The nanobody covered a patch of beta strands and an adjoining loop on the target, a protein annotated as peptidoglycan-binding LysM from Cellvibrionaceae. This surface mixed aromatic and aliphatic side chains with charged and polar ones.

Target sequence: MLEFSIKPRLCVLSAGEEVCRDTLEVRWSADRARSLCLYRADDDQPLRCWEQATKGSFNFELSARATTRFQLREQGAGEPLGQQDFRVVHEERKYRHPRRNPWSFF

Starting nanobody: QVQLQESGGGLVQPGGSLRLSCAASGRIDRTYSMSWFRQAPGKEREFVATATRSNVIKFYADSVQGRFTVSRDNAKNTVYLQMNSLKPEDTAVYYCAIVKVPYSLDSVEYWGQGTQVTVSS

Predicted complex (target, then binder):
């Protein structure tokens, strides 16, 4: 069993903001020793690796314009052991118009 | 073939600031991180800070968090380290590196020659 978390995991951009800037804390733990790396899902460069560890943590600054997916992968394996999203949501005033509650999908 | 050239080192009083630069020349075949390491006399080389190529992700050693800021100018293929609130324990040779895994000395593909930073009254 593997526990994998990021925090924060949500940023709501106000009108006029284009980039979420935040410091993310990644934590993971496993029921046995593992050798694994943290990746951004769309990037083949690992951000941080752990060797023969049962847990790990890692802090980094992120500048994100869109939802960013993070994965824990075992070294040399193709399949991720865990996945977490840092979600970016854009807040727009027209989606909050009262008259459109059931058909407003923007 | 990649060459790295650091600049901006020097002598500064405690509490002062310096800005290091590292210009990369040559072709980098993959998107690697640019990292700063340092080595104080009699100590092992240690990680300081990194920025990924897109400048989207940055992180720092605990000992410099909040005092140092890393940034990249991809048009100039240059990484910077702004060092504020300098302390005598920051005295070291600072090395720029192209790395596959930012914390890993074993993943360093290219090293710069180093630039001396001395924090002393």
């Amino acid at each position: 069993m593997l526990e994998f978390s990021i925090k924060p995991r949500l940023c709501v951009l106000s009108a006029g903001e284009e980039v979420c800037r935040d410091t993310l804390e990644v934590r993971w733990s496993a029921d046995r020793a593992r050798s694994l790396c943290l990746y951004r899902a769309d990037d083949d460069q690992p951000l941080r690796c752990w060797e023969q560890a049962t847990k790990g943590s890692f802090n980094f600054e992120l500048s994100a314009r869109a939802t960013t997916r993070f994965q824990l992968r075992e070294q040399g394996a193709g399949e991720p052991l865990g996945q977490q999203d840092f979600r970016v949501v854009h807040e727009e005033r027209k989606y909050r118009h009262p008259r459109r509650n059931p058909w407003s999908f923007f | 073939q990649v060459q790295l050239q650091e600049s901006g080192g020097g002598l500064v009083q405690p509490g002062g600031s310096l800005r290091l630069s590292c210009a990369a020349s040559g072709r980098i075949d993959r998107t690697y991180s640019m990292s700063w390491f340092r080595q104080a006399p009699g100590k092992e080389r240690e990680f300081v800070a990194t920025a990924t190529r897109s400048n989207v992700i940055k992180f720092y050693a605990d000992s410099v968090q909040g005092r140092f800021t890393v940034s990249r100018d991809n048009a100039k293929n240059t990484v910077y380290l702004q060092m504020n609130s300098l302390k005598p324990e920051d005295t070291a040779v600072y090395y720029c590196a192209i790395v596959k895994v930012p914390y890993s000395l074993d993943s360093v593909e290219y090293w710069g020659q180093g630039t001396q930073v001395t924090v002393s009254s």

All structures and binding effects here were computed rather than measured, so they may be mistaken. Every substitution was in the nanobody, and numbering is sequential along each chain, not an antibody scheme.

At the start, the nanobody's CDR2 lay along the target's F58–S63 strand, with backbone hydrogen bonds to E61 and S63. CDR1 reached target Q45, and CDR3 ran along target Q45–R48.

## Trial 1: positions 32 and 59

Y32F+F59Y ranked lower than the starting design. Nanobody Y32 had only grazed target Q45, while F59 had rested on target F58 and F60. A new hydroxyl may have suited that greasy spot poorly, but the variant had no reliable pose to check.

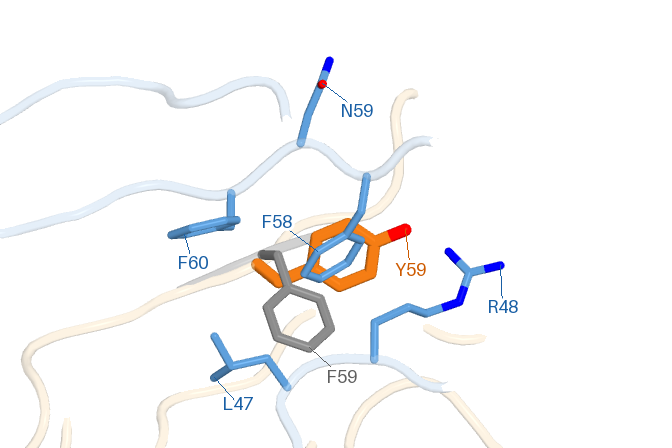
F59Y near target F58 and F60, with the old side chain gray, the new one orange and target residues blue. In every panel, a dashed line is a polar contact in that particular model; the description keeps to bonds found in a majority of the models.

## Trial 2: positions 57 and 59

I57L+F59I was much less likely to bind, by the model. Nanobody I57 had nestled against target L47, F60 and L62. Both replacements stayed hydrophobic, yet the complex could not be modelled with confidence, suggesting that shape mattered too.

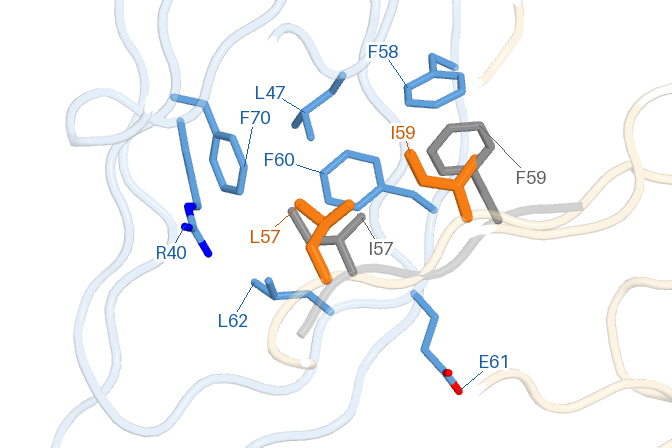
I57L and F59I beside target L47, F58, F60 and L62.

## Trial 3: positions 32, 33 and 56

Y32R+S33T+V56A was computed to be favorable and became the current lead. In the nanobody, R32 made no lasting contact, T33 kept the hydrogen bond to target Q45, and A56 kept the backbone bond to target S63. I57 newly reached target F70. Perhaps the smaller alanine let CDR2 settle closer, though no substitution was tested alone.

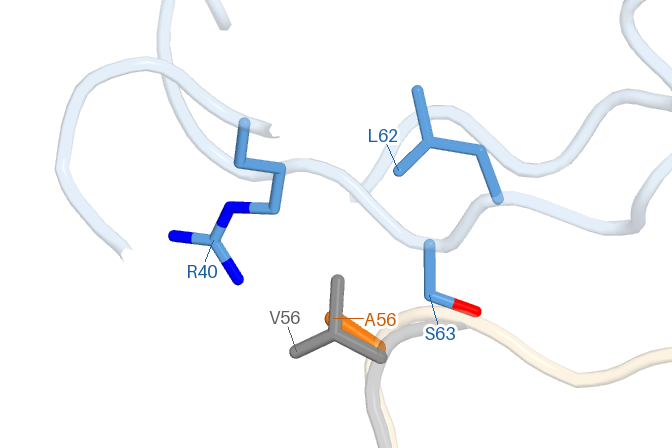
V56A near target R40, L62 and S63.

## Trial 4: positions 59 and 100

F59T+K100H was predicted to be harmful. Nanobody T59 still touched target F58 but lost F60, while H100 preserved the backbone bond to target Q45. Putting a small polar group against aromatic rings was a plausible cost.

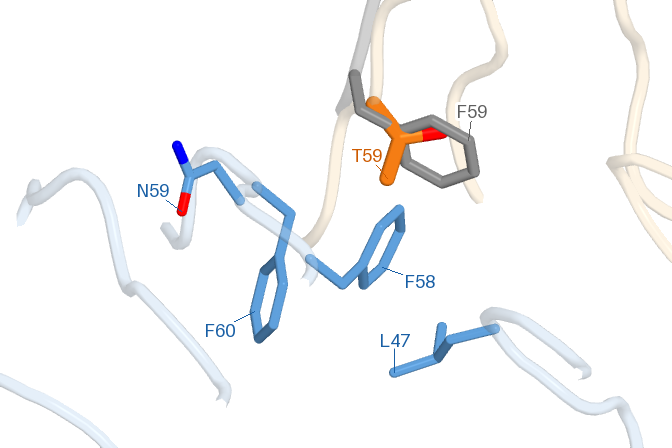
F59T beside target F58 and F60.

## Trial 5: positions 56, 99 and 103

A56Q+V99Q+Y103M ranked about level with the current lead, which stayed. Nanobody Q56 added hydrogen bonds to target R40 and the S63 backbone. M103 still lay on target R48 but lost the tyrosine's bond to the C49 backbone. Nanobody residues 33, 99 and 100 let go of target Q45 as R32 picked it up, and I57 lost target F70. Gains and losses apparently cancelled.

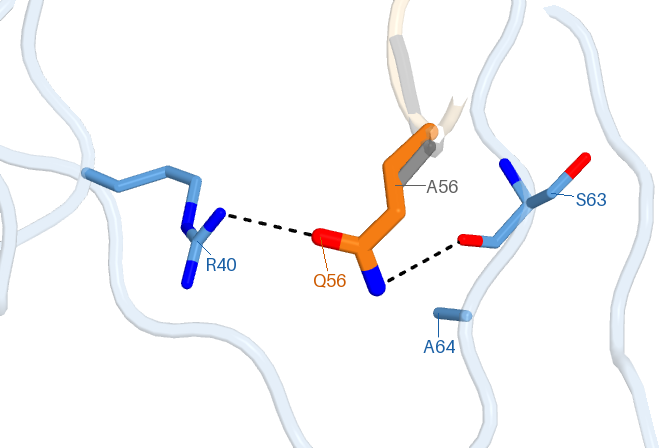
A56Q near target R40 and S63.

## Trial 6: positions 32 and 102

With R32H+P102S, the design ranked lower. In CDR3, serine traded proline's packing on target L47 for a hydrogen bond to Q45, which H32 only brushed. Nanobody R30 and T31 gained contacts with target D44, but T33 and V99 lost their bonds to Q45. Proline's rigid, nonpolar ring may have been hard to replace.

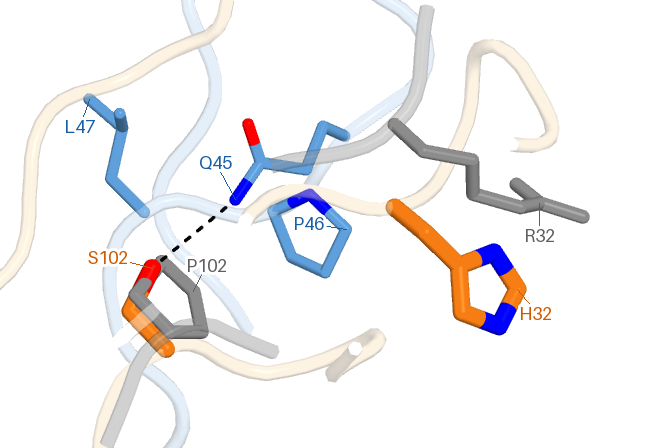
P102S and R32H around target Q45, P46 and L47.

## Trial 7: positions 56, 57 and 103

A56P+I57S+Y103F was computed to be strongly unfavorable, and no trustworthy pose emerged. Proline lacks a backbone NH and could have disturbed pairing with target S63. Serine could hardly replace isoleucine against target R40, L47, F60, L62 and F70, and phenylalanine lacked the hydroxyl that probably bonded to target C49. Any of these could have contributed.

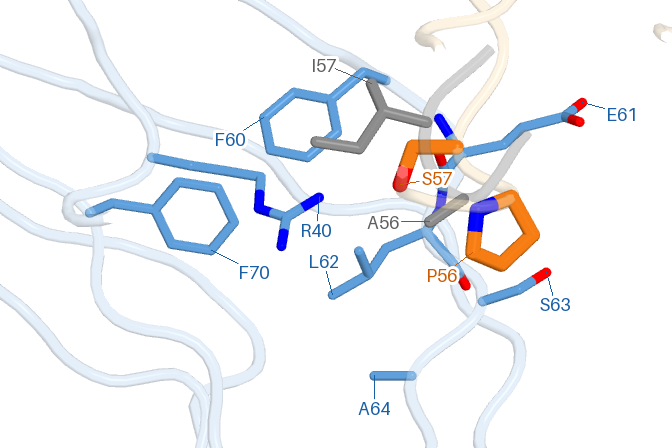
I57S and A56P laid onto the earlier design's pose, near target F60, L62, S63 and F70.

## Trial 8: positions 32 and 59

R32I+F59G was less likely to bind, by the model. Nanobody residue 32 had no stable contact either way, whereas G59 lost target F58 and scarcely reached F60. Removing the side chain probably left those rings uncovered and loosened CDR2.

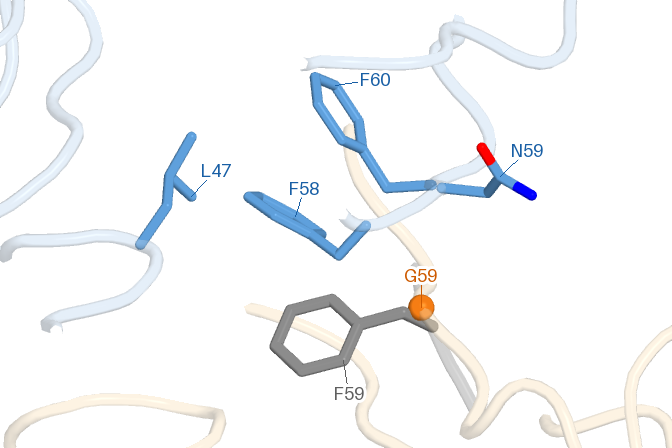
F59G beside target F58 and F60.

## Trial 9: positions 33 and 100

T33D+K100H was predicted to be harmless but brought no gain, so it was not kept. Both nanobody positions still hydrogen bonded to target Q45, residue 100 through its backbone. Histidine's tolerance here pointed toward F59T as the problem in trial 4.

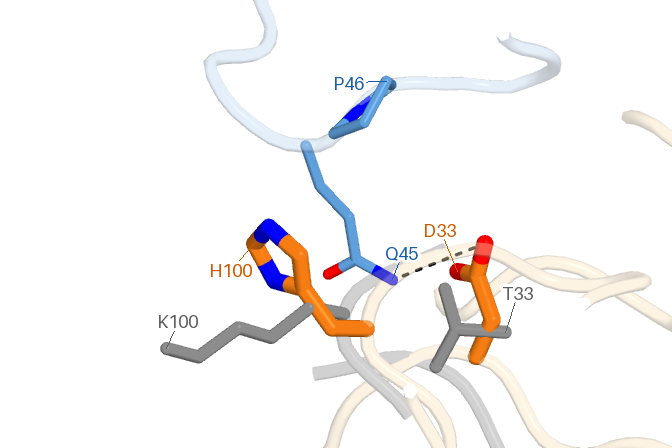
K100H and T33D near target Q45 and P46.

## Trial 10: positions 59 and 99

F59V+V99H ranked higher and became the current lead. Nanobody V59 kept target F58 but gave up F60, much as threonine had, though with a wholly nonpolar side chain. H99 and K100 no longer bonded to target Q45, while R32 now did through its backbone. Nanobody T31 met target D44, and framework Q65 bonded to target E61. The benefit may have come from this overall resettling.

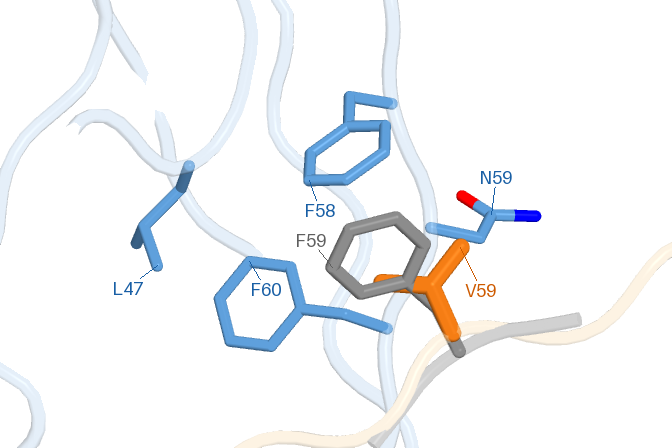
F59V beside target F58 and F60.

## Trial 11: positions 30, 51 and 57

The model rated R30Y+A51Y+I57M far less likely to bind and could not place it confidently. Nanobody R30 had hovered near target D44, and tyrosine removed its complementary charge. A51 had made no regular contact, so a large ring there may have crowded the nanobody itself. Flexible methionine may also have fitted the target's hydrophobic cluster less well than isoleucine.

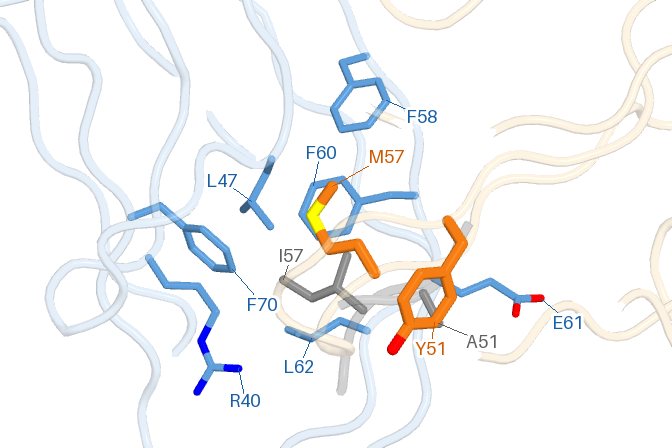
I57M and A51Y near target L47, F60, L62 and F70.

## Trial 12: positions 33 and 52

T33S+T52S was predicted to be very harmful, although each substitution removed just a methyl group. Nanobody T52 had leaned on target Q45, and T33 had grazed Q45 and P46. Neither serine held a contact, and nanobody P102 lost target P46. The methyls probably helped seat the target loop, and a new backbone bond from nanobody T31 to Q45 did not compensate.

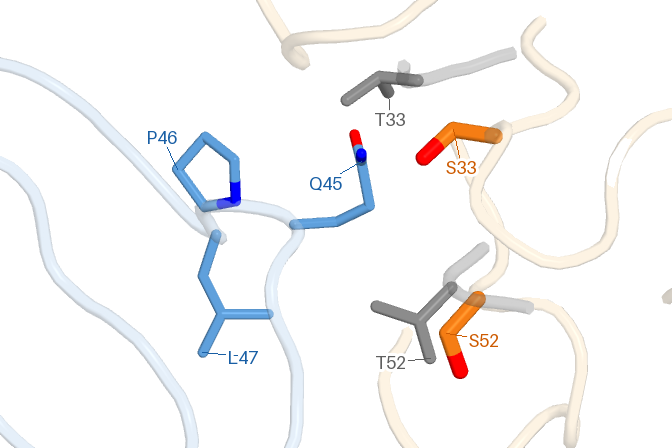
T33S and T52S near target Q45, P46 and L47.

## Trial 13: positions 32, 59 and 103

R32N+V59F+Y103Q came out lower in the ranking. Nanobody N32 lost the backbone bond to target Q45, while F59 regained target F60. Q103 only skimmed target R48 and F58, where tyrosine had packed while bonding to the L47 backbone.

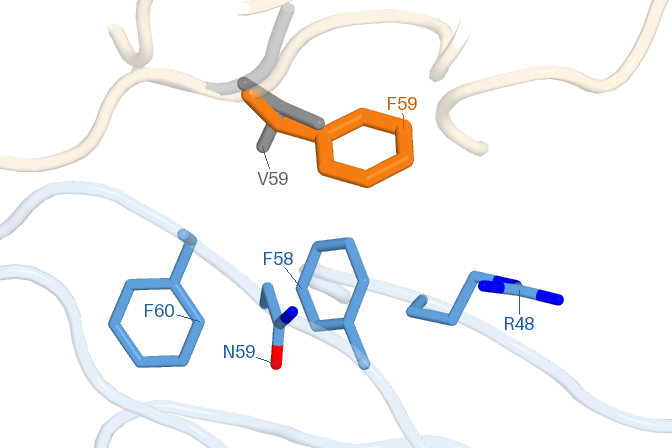
V59F near target R48, F58 and F60.

## Trial 14: positions 32 and 59

R32N+V59F was computed to be unfavorable. The same contact changes recurred at both nanobody positions, so the previous drop had not required Y103Q. Covering target F60 again was not enough, although the two substitutions could not be separated.

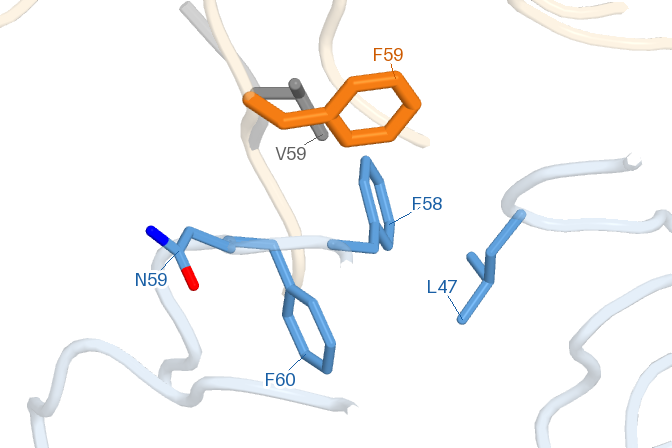
V59F beside target L47, F58 and F60.

## Trial 15: positions 52, 57 and 101

T52Y+I57W+V101Y ranked far lower. Nanobody Y52 added packing and a hydrogen bond at target L47, W57 swapped target L47 for T68, and Y101 spread from target C49 to C37 and Q75. These broader contacts did not explain the fall, though the bulky rings may have strained the fit.

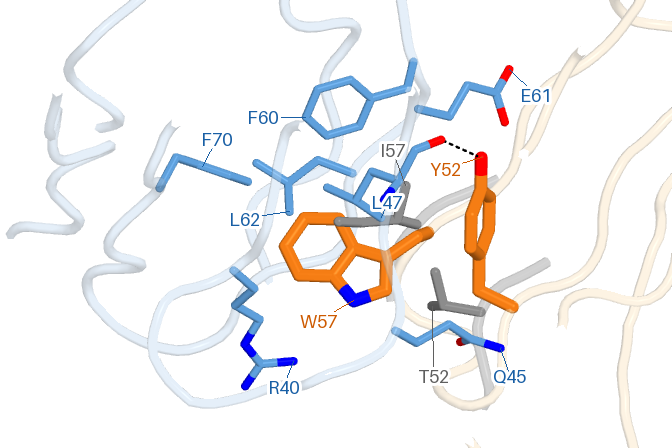
I57W and T52Y among target Q45, L47, F60, L62 and F70.

## Trial 16: positions 103 and 106

Y103Q+D106S was predicted to be helpful and became the current lead. Nanobody Q103 lost the bond to target L47 and most of the packing on R48 and F58. Residue 106 stayed clear of the target, and nanobody R32 lost its bond to target Q45. The contacts offered no explanation for the gain.

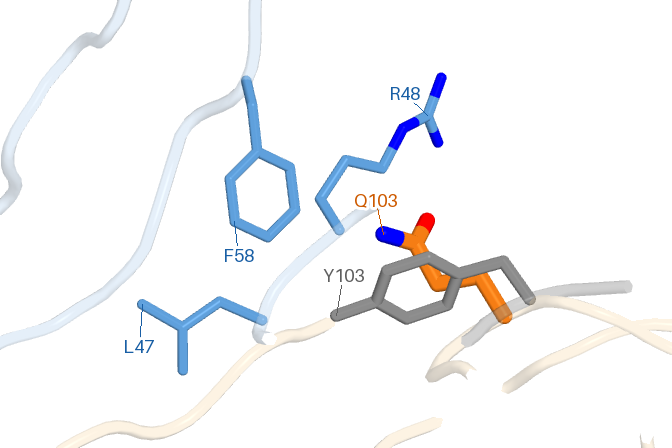
Y103Q near target L47, R48 and F58.

## What the predictions favor

The best design came from trial 16, carrying Y32R+S33T+V56A+F59V+V99H+Y103Q+D106S. It ranked far higher than the start, with a confidently modelled interface.

Final nanobody: QVQLQESGGGLVQPGGSLRLSCAASGRIDRTRTMSWFRQAPGKEREFVATATRSNAIKVYADSVQGRFTVSRDNAKNTVYLQMNSLKPEDTAVYYCAIHKVPQSLSSVEYWGQGTQVTVSS

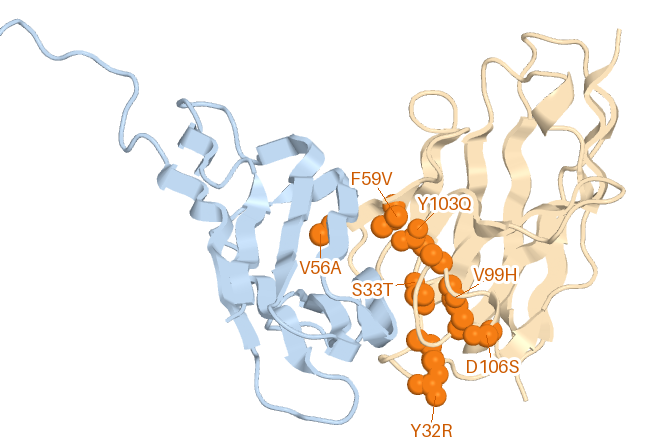
The whole final complex, with the target pale blue, the nanobody pale orange and side chains that differ from the start as orange spheres.

The predictions favored a CDR2 whose backbone at 56 and 58 paired with target S63 and E61, with framework Y60 and Q65 also engaging E61. Nanobody I57 sat against target R40, L47, F60, L62 and F70. Every variant replacing it ranked far lower, though always alongside other substitutions. At nanobody 59, compact, nonpolar valine on target F58 featured in the best designs, while tyrosine, isoleucine, threonine and glycine appeared only in lower-ranked ones.

Around the target loop, the model favored nanobody T52 against Q45, P102 against P46 and L47, and R30 and T31 at D44, with arginine supplying a salt bridge. Nanobody V101 covered target C49, while position 103 did not need an aromatic ring.

The changes to avoid, by these predictions, were replacing nanobody I57 or P102, trimming both threonines at 33 and 52, and loading CDR2 with large rings merely to add contacts.